# Designing a nanobody against a DUF6894 domain-containing protein

The target was a DUF6894 domain-containing protein from Alphaproteobacteria: MNRFYFHIVDGQFVRDEEGQEFPGLEEAKAEAIAAARSIMREAIWAGRLPLNEGIQITDGNGTVLMTVPFRDAITIEE

The starting nanobody, numbered sequentially along its chain, was: QWQLVESGGGLVQAGGSLRLSCTASGFSVSENFVGWYRQTAGNEREWVAWISGAGDIDYADSVKGRFTISRDNAKNTVYLQMNSLKPEDTAVYYCAALVFNPDTFTLRRYWGQGTPVTVSS

Backbone model:
């Protein structure tokens, strides 16, 4: 189990000071997608689509492991 | 079959008014983003106004105070009331929707066929 931190970036910045433990980065990524979707569901209902924002995943040392853009958590079809 | 059908365009003098209508079928205007864009020849479509599922409204700066978006949920129709029209408002006006499916987390964009508006000086 490792502790991962999930920061909102690229439109607003919200630091995750608590973090959460997962077996690995794949599980942390799934949580980041769920968080992005939760934020976007509320935003879409309120008339916003914040595709430029994202969830940045770091370790306890602040090393950036991955960034999940909100646009990657939603499918837009023409 | 999901569709948007615009109506209400035409020729009007500067300073005049028009009301555009957009009737949706296959989805509800009260649950989705619906709005208006406009396009002049040789240019990209310009956003004009949106109304969200929650009823929040926003306008482009160029039309604020002159245009009003509204909806009638019983008729599944969104309106654009255009007042104090100027020659630069001349365009083809398109209704657009972003229809959200929360089960697949998908937005699907739909366009109407457009309704021409000409504002003469």
């Amino acid at each position: 189990m490792n502790r991962f931190y999930f920061h909102i970036v690229d439109g607003q910045f919200v630091r995750d000071e608590e973090g959460q433990e997962f077996p690995g980065l794949e599980e942390a990524k799934a949580e980041a997608i769920a968080a992005a979707r939760s934020i976007m569901r509320e935003a879409i209902w309120a008339g916003r689509l914040p595709l430029n924002e994202g969830i940045q995943i770091t370790d306890g040392n602040g090393t950036v492991l991955m960034t999940v853009p909100f646009r990657d958590a939603i499918t837009i079809e023409e | 079959q999901w569709q948007l059908v615009e109506s209400g365009g035409g020729l009007v003098q500067a300073g005049g008014s028009l009301r555009l209508s957009c009737t949706a079928s296959g989805f509800s205007v009260s649950e989705n983003f619906v709005g208006w864009y406009r396009q002049t020849a040789g240019n990209e479509r310009e956003w004009v106004a949106w109304i969200s599922g929650a009823g929040d409204i926003d306008y482009a700066d160029s039309v604020k105070g002159r245009f009003t978006i509204s909806r009638d949920n019983a008729k599944n129709t969104v309106y654009l009331q255009m007042n104090s029209l100027k020659p630069e408002d001349t365009a083809v006006y398109y209704c657009a929707a972003l229809v959200f499916n929360p089960d697949t987390f998908t937005l699907r964009r739909y366009w109407g066929q457009g309704t021409p508006v000409t504002v003469s000086s």

All structures and effects on binding described here are computed predictions, presumably reasonable but never measured.

## CDR3 and the target's C-terminal strand

Round 1 made the change L107K in the binder's CDR3. L107 had rested against target L49, I74 and I76, with backbone hydrogen bonds to T75 and E77. The change was expected to weaken the complex greatly, and the starting design remained the parent, the best design so far. The variant could not be placed reliably on the target, probably because lysine brought a charge into a hydrophobic patch.

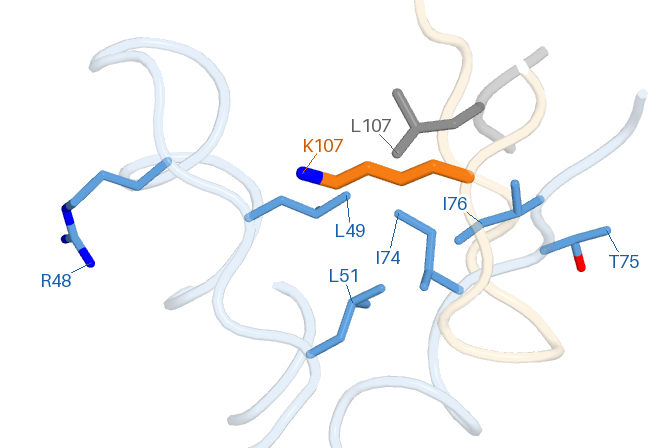
L107K laid onto the parent's pose, with the old side chain gray, the new one orange and target residues, including L49, I74 and I76, blue. Only one of the repeated predictions is pictured each time, with dashes for its possible hydrogen bonds; only those that persist from model to model count as bonds in the text.

Round 2 tried F105D. The binder's F105 had lain against target R37, M40 and I74, its backbone bonded to that of T75. This variant was predicted to bind far worse than the parent. No trustworthy pose emerged. Although aspartate can pair with arginine, it presumably could not replace a broad ring covering nonpolar surface.

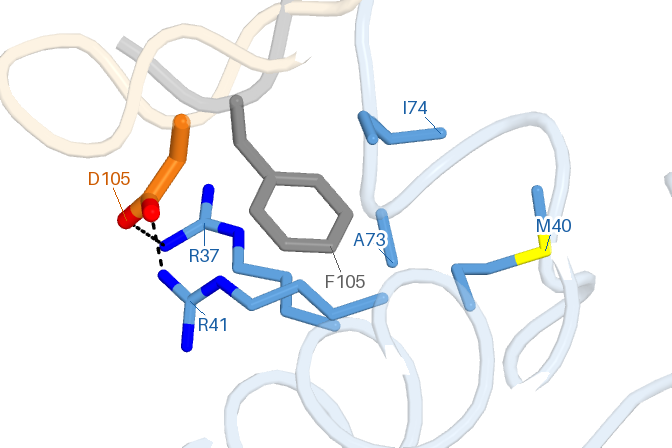
F105D beside target R37, M40 and I74.

Round 3 combined R108H/R109H. The binder's arginines had formed salt bridges with target E77 and E78 respectively, and R109 also shared a backbone hydrogen bond with E77. For this binder, the pair hindered predicted binding. The pose became uncertain. Shorter, mostly neutral histidines would be poorer partners for glutamate, but neither change was tested alone.

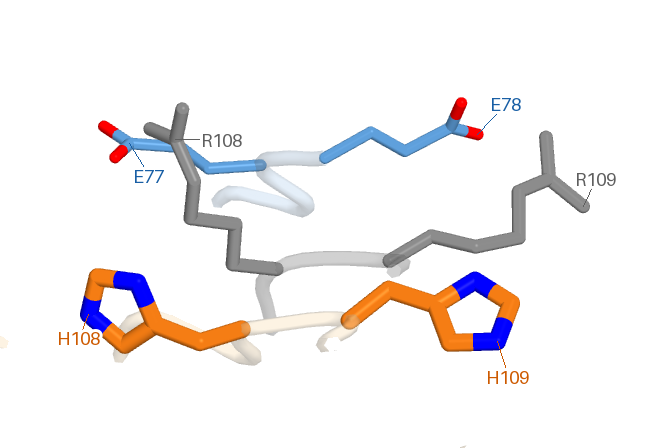
R108H/R109H beside target E77 and E78.

Round 4 introduced S52N/L107E. S52, in CDR2, had only grazed target W45, A46 and G47, while L107 occupied the hydrophobic patch. Following these changes, the target was expected to be bound far less well than by the parent. No dependable arrangement was found. A charge at 107 was the likelier cause, given round 1, though S52N may have contributed.

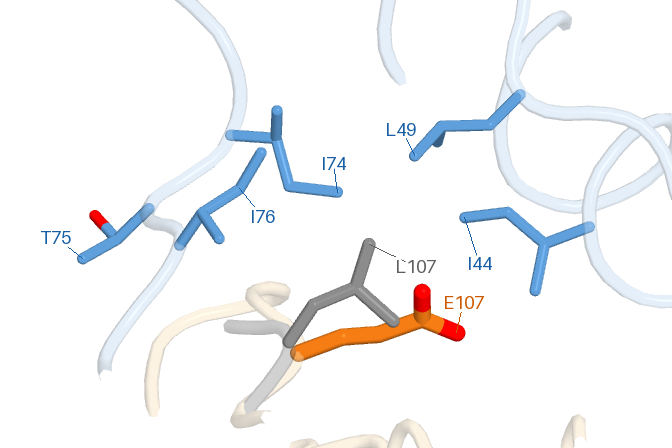
L107E laid onto the parent's pose, near target L49, I74 and I76.

Round 5 tested F105E, again replacing the ring that touched target R37, M40 and I74. It yielded a looser binder in the prediction. Its position on the target was unresolved, suggesting that glutamate's extra reach over aspartate still did not make up for the ring.

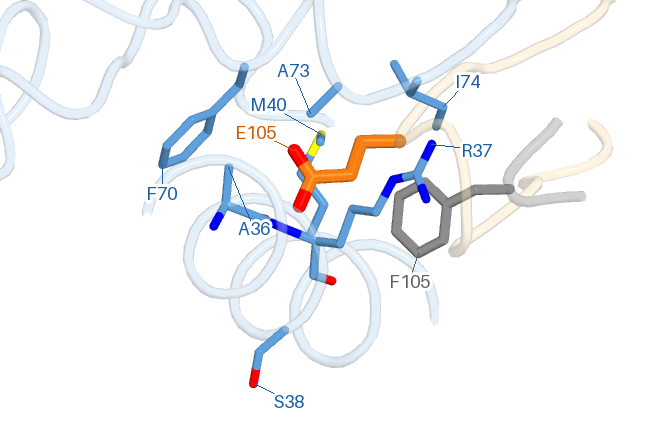
F105E laid onto the parent's pose, near target R37, M40 and I74.

Round 6 made R109I, replacing the arginine that paired with target E78 and bonded to the backbone of E77. This was expected to strengthen the complex, and the variant became the parent. I109 kept the backbone bond and settled against target I76 and E78. Binder F100 gained contact with target R41, and binder W111 a hydrogen bond to E78, while binder A54 and F105 lost hold of target W45 and M40 respectively. Isoleucine is hydrophobic and branches at its β carbon, which suits an extended backbone, and these traits may have outweighed the lost salt bridge.

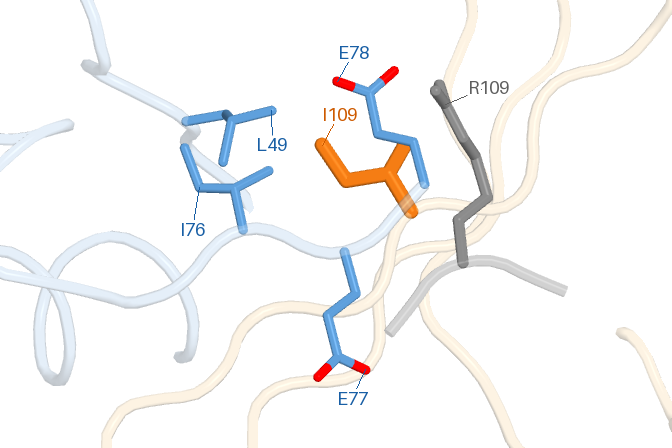
R109I beside target I76, E77 and E78.

## CDR1, CDR2 and the end of the target's helix

Round 7 tried F33W in CDR1, where the parent's F33 touched target W45 and G47. The variant was predicted to bind worse. W33 reached only G47, so the larger ring perhaps fitted less well where the target's helix gave way to a loop.

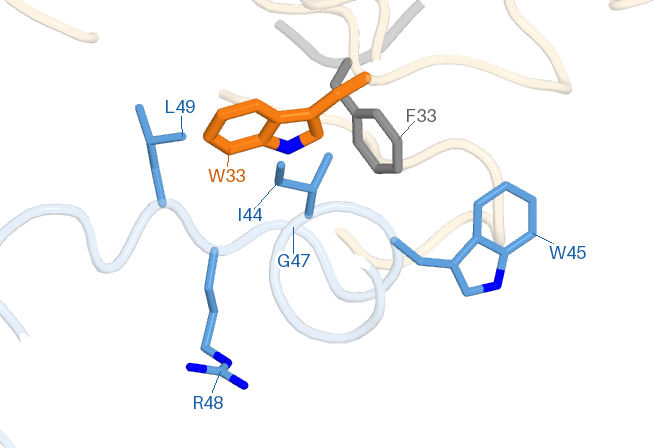
F33W near target W45, G47 and R48.

Round 8 paired F33I/L107I. In this parent, F33 met target W45 and G47, and L107 met target I44, L49 and I74. Together the changes severely hindered modelled binding. I33 retained only G47, I107 kept its backbone bonds but lost I44, and binder W111 lost its bond to target E78. Hydrophobicity was apparently not enough without a matching shape, although the loss could not be assigned to either position.

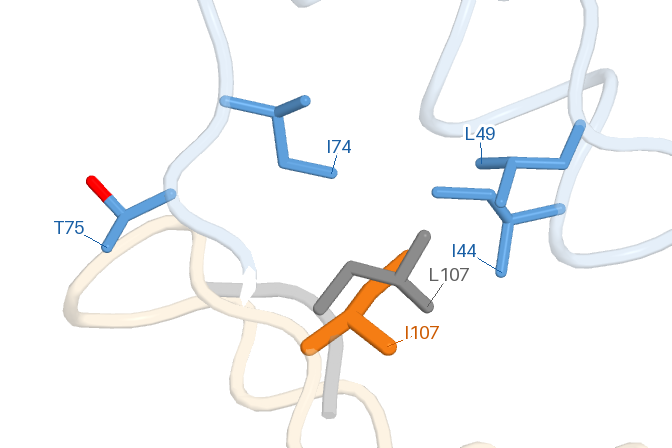
L107I among target I44, L49 and I74.

Round 9 introduced D56N/P102E. Binder D56 had no lasting contact with the target, while P102 leaned on target R41 and hydrogen-bonded to it through the backbone. With these changes, the target was expected to be bound better, and both passed into the new parent. N56 bonded to the backbone of target A46, and E102 formed a salt bridge with R41. Binder S52 and G53 gained bonds to the backbone of target W45, and S52 also touched A46, though R108's packing on target E77 and W111's bond to target E78 were lost. Unlike aspartate, asparagine can donate a side-chain hydrogen bond to a backbone carbonyl, which may have helped seat CDR2. This round alone could not divide the credit.

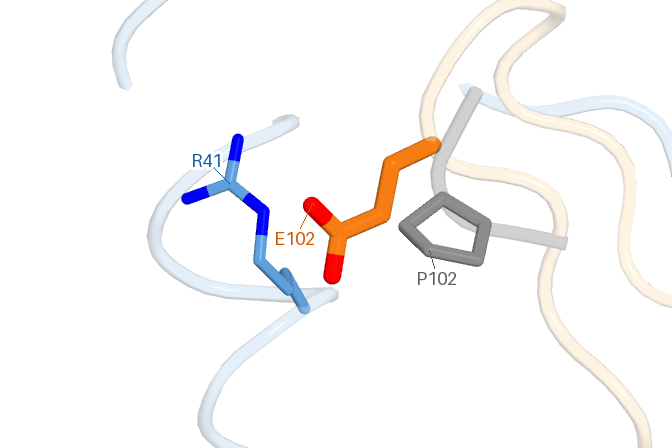
P102E beside target R41.

## Side chains along the CDR3 strand

Round 10 applied F105E to the new parent, whose F105 lay against target R37 and shared a backbone bond with T75. The result was a much looser predicted binder. Once more there was no reliable pose, suggesting that the gains elsewhere had not made the ring dispensable.

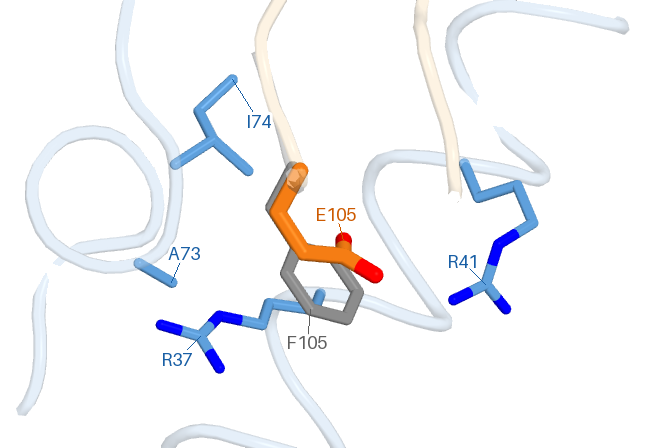
F105E near target R37, R41 and I74.

Round 11 made T106I, where the binder's threonine had touched target T75 and E77. The change was expected to strengthen the complex and was carried forward. I106 touched only E77, so the contacts did not explain the gain.

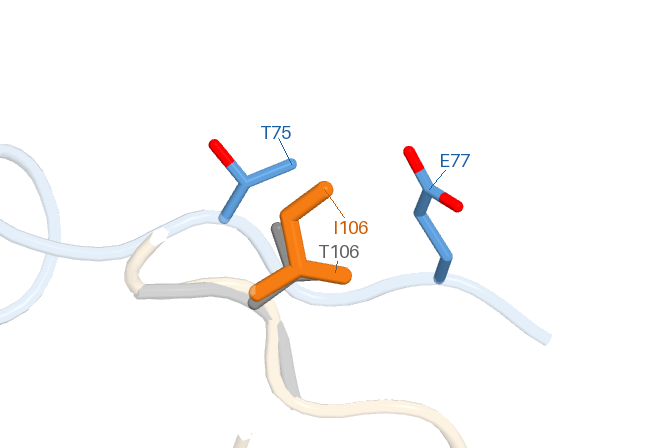
T106I beside target T75 and E77.

Round 12 combined I106V/R108P. Both binder residues had rested on target E77, with R108 also forming a salt bridge to it. The variant was predicted to bind far worse. V106 still met E77, but P108 scarcely reached it. Proline was the likelier cause, since it removes the charge and fits poorly in strands, but its effect was not isolated.

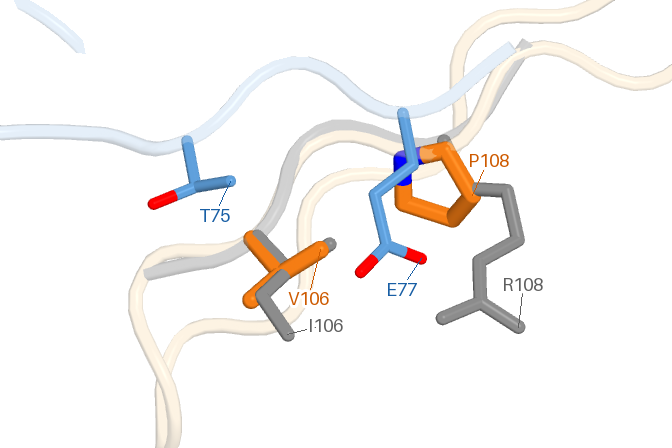
I106V/R108P beside target T75 and E77.

## Contacts across the CDR loops

Round 13 tested S52V/I109L. Binder S52 had bonded to the backbone of target W45 and touched A46, while I109 bonded to the backbone of target E77 and touched E78. For this binder, the pair hindered predicted binding. V52 met target G47 instead, and L109 merely brushed E77. Binder E31, F33 and G53 gained contacts with target R41, I44 and W45 respectively, but binder W50, N56 and L107 lost theirs with G47, A46 and I44. The missing hydroxyl at 52, the altered branching at 109, or both could have been responsible.

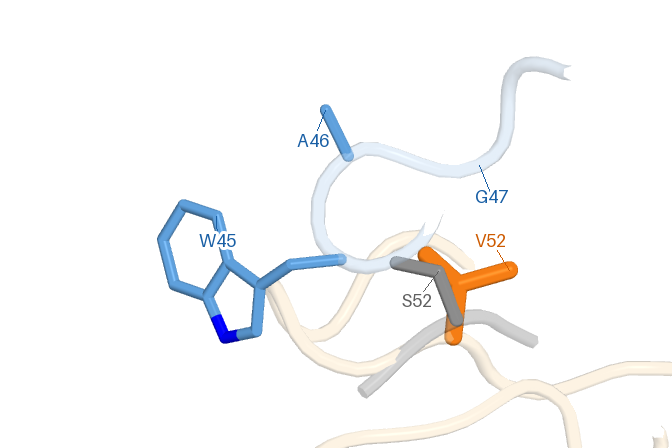
S52V near target W45, A46 and G47.

Round 14 introduced S30F/N56R. Binder S30 had skimmed target W45, and N56 had bonded to the backbone of target A46. Afterward, the target was expected to be bound far more weakly than by the parent. F30 found no consistent partner, R56 hardly touched A46, and binder S52 lost its bond to W45. Arginine may have been too long to reproduce asparagine's bond, though a cost from S30F could not be excluded.

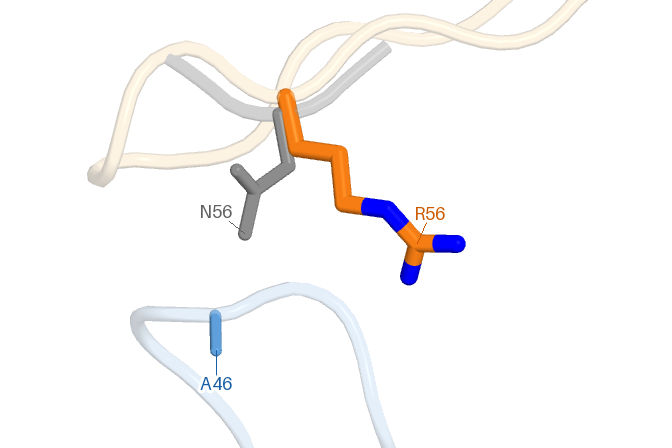
N56R beside target A46.

Round 15 made I109T, at the residue that touched target E78 and bonded to the backbone of E77. This yielded a looser binder in the prediction. T109 kept only a glancing contact with E77. Threonine is also β-branched, so isoleucine's nonpolar bulk probably mattered as well.

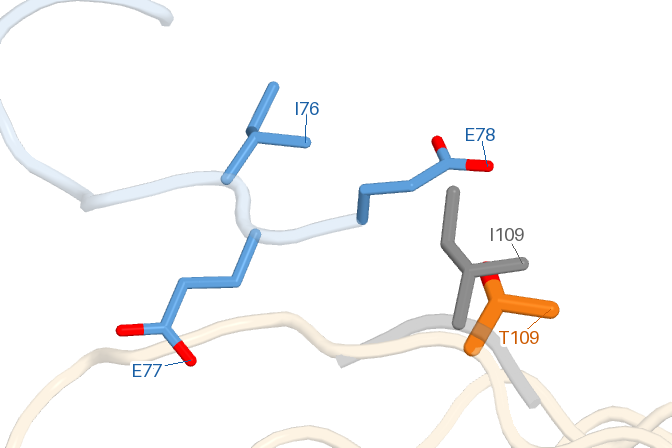
I109T near target I76, E77 and E78.

Round 16 tried S30N, replacing the serine that lightly touched target W45. The strength of the complex was expected to stay about the same, and the parent was retained. N30 made no persistent contact, consistent with a position at the edge of the interface.

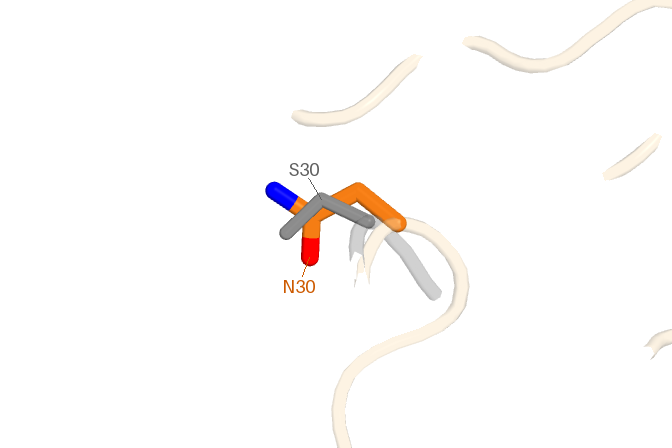
S30N, with no target residue close enough to be drawn.

Round 17 paired F105D/I106N. Binder F105 had covered target R37 and I74 and bonded to the backbone of T75, while I106 touched target E77. The variant was predicted to bind far worse. It could not be positioned with confidence, echoing the earlier acidic changes at 105, although I106N may have added to the loss.

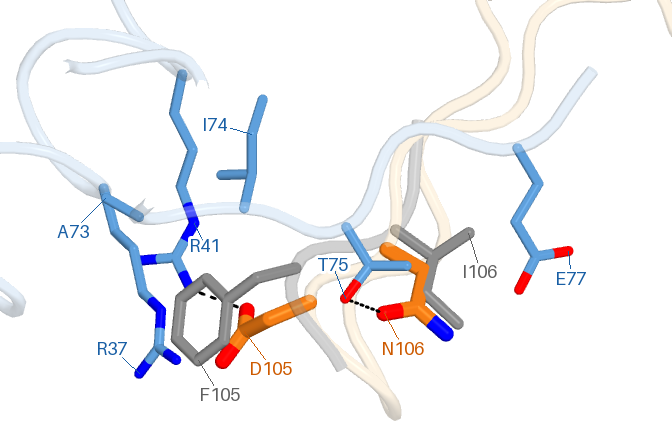
F105D/I106N near target R37, I74, T75 and E77.

Round 18 made N56D, returning the residue that bonded to the backbone of target A46 to its starting identity. The reversal greatly hindered modelled binding. D56 held no stable contact, binder S52 and A54 lost their bonds to target W45, and binder W50 left target G47. This single change showed that the parent's prediction depended on N56, probably because its amide anchored CDR2 where a negative charge would be repelled by the carbonyls at the helix end.

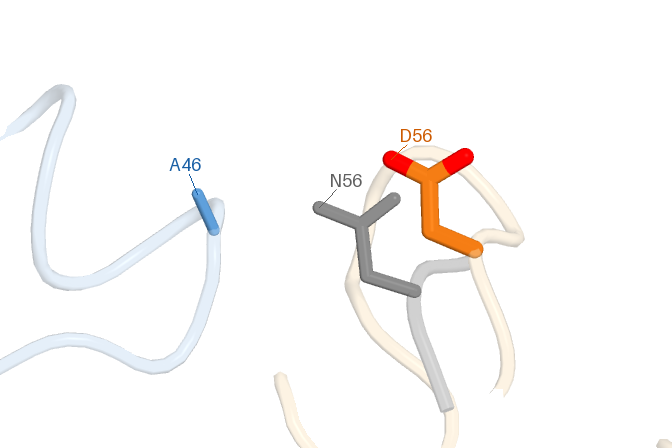
N56D beside target A46.

Round 19 tested G53F, where the binder's glycine had shared a backbone hydrogen bond with target W45. Following this change, the target was expected to be bound less well than by the parent. F53 lay against target G47, binder F33 gained target R48 and L49, and binder W50 lost G47. Binder S52 traded its contacts with target W45 and A46 for a bond to the backbone of G47. The added ring probably pushed CDR2 out of its close fit.

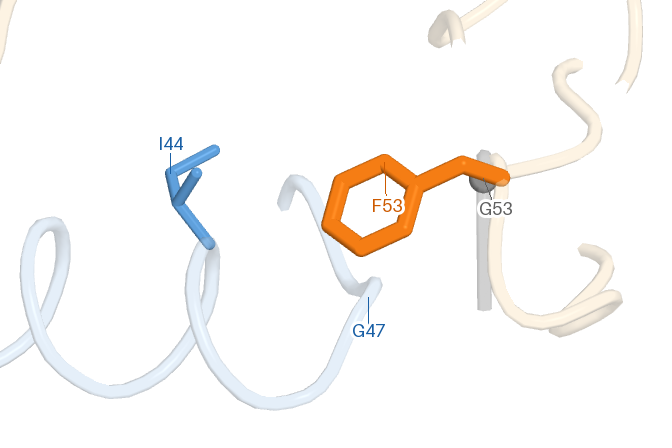
G53F near target I44 and G47, with the parent laid onto the new pose.

## The interface as a whole

The best design carried D56N/P102E/T106I/R109I and was predicted to bind far better than the start, with a confidently modelled interface: QWQLVESGGGLVQAGGSLRLSCTASGFSVSENFVGWYRQTAGNEREWVAWISGAGNIDYADSVKGRFTISRDNAKNTVYLQMNSLKPEDTAVYYCAALVFNEDTFILRIYWGQGTPVTVSS

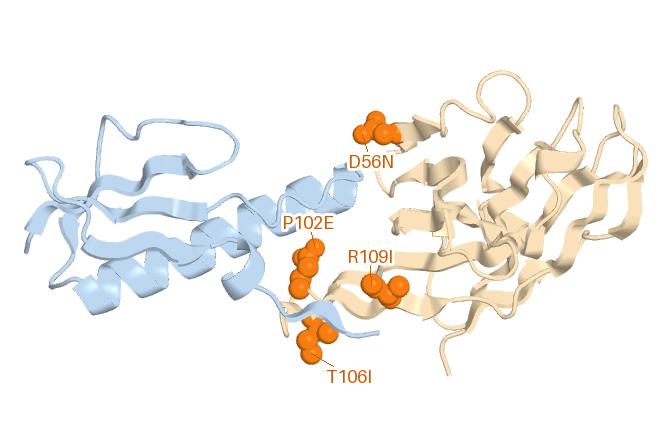
The final complex, with the target pale blue, the binder pale orange and side chains that differ from the start as orange spheres.

The predictions favored a CDR3 whose backbone paired with target T75 and E77. Along it, they preferred phenylalanine at 105 against target R37 and I74, leucine at 107 in the patch formed by target I44, L49 and I76, and isoleucine at 106 and 109. Binder R108 supplied a salt bridge to target E77, and binder F100 covered target R41, I44 and I74. Binder E102 also touched R41, but its salt bridge was absent from the final model and its own benefit was never isolated.

In CDR2, the predictions favored compact residues that could hydrogen-bond to the backbone of target W45 and A46: serine at 52, glycine at 53 and especially asparagine at 56. Nearby, phenylalanine at binder position 33 fared better than tryptophan against target G47. The choices they disfavored were acids at 56 or 105, charge at 107, bulk at 53 and threonine at 109, along with, less certainly, proline at 108.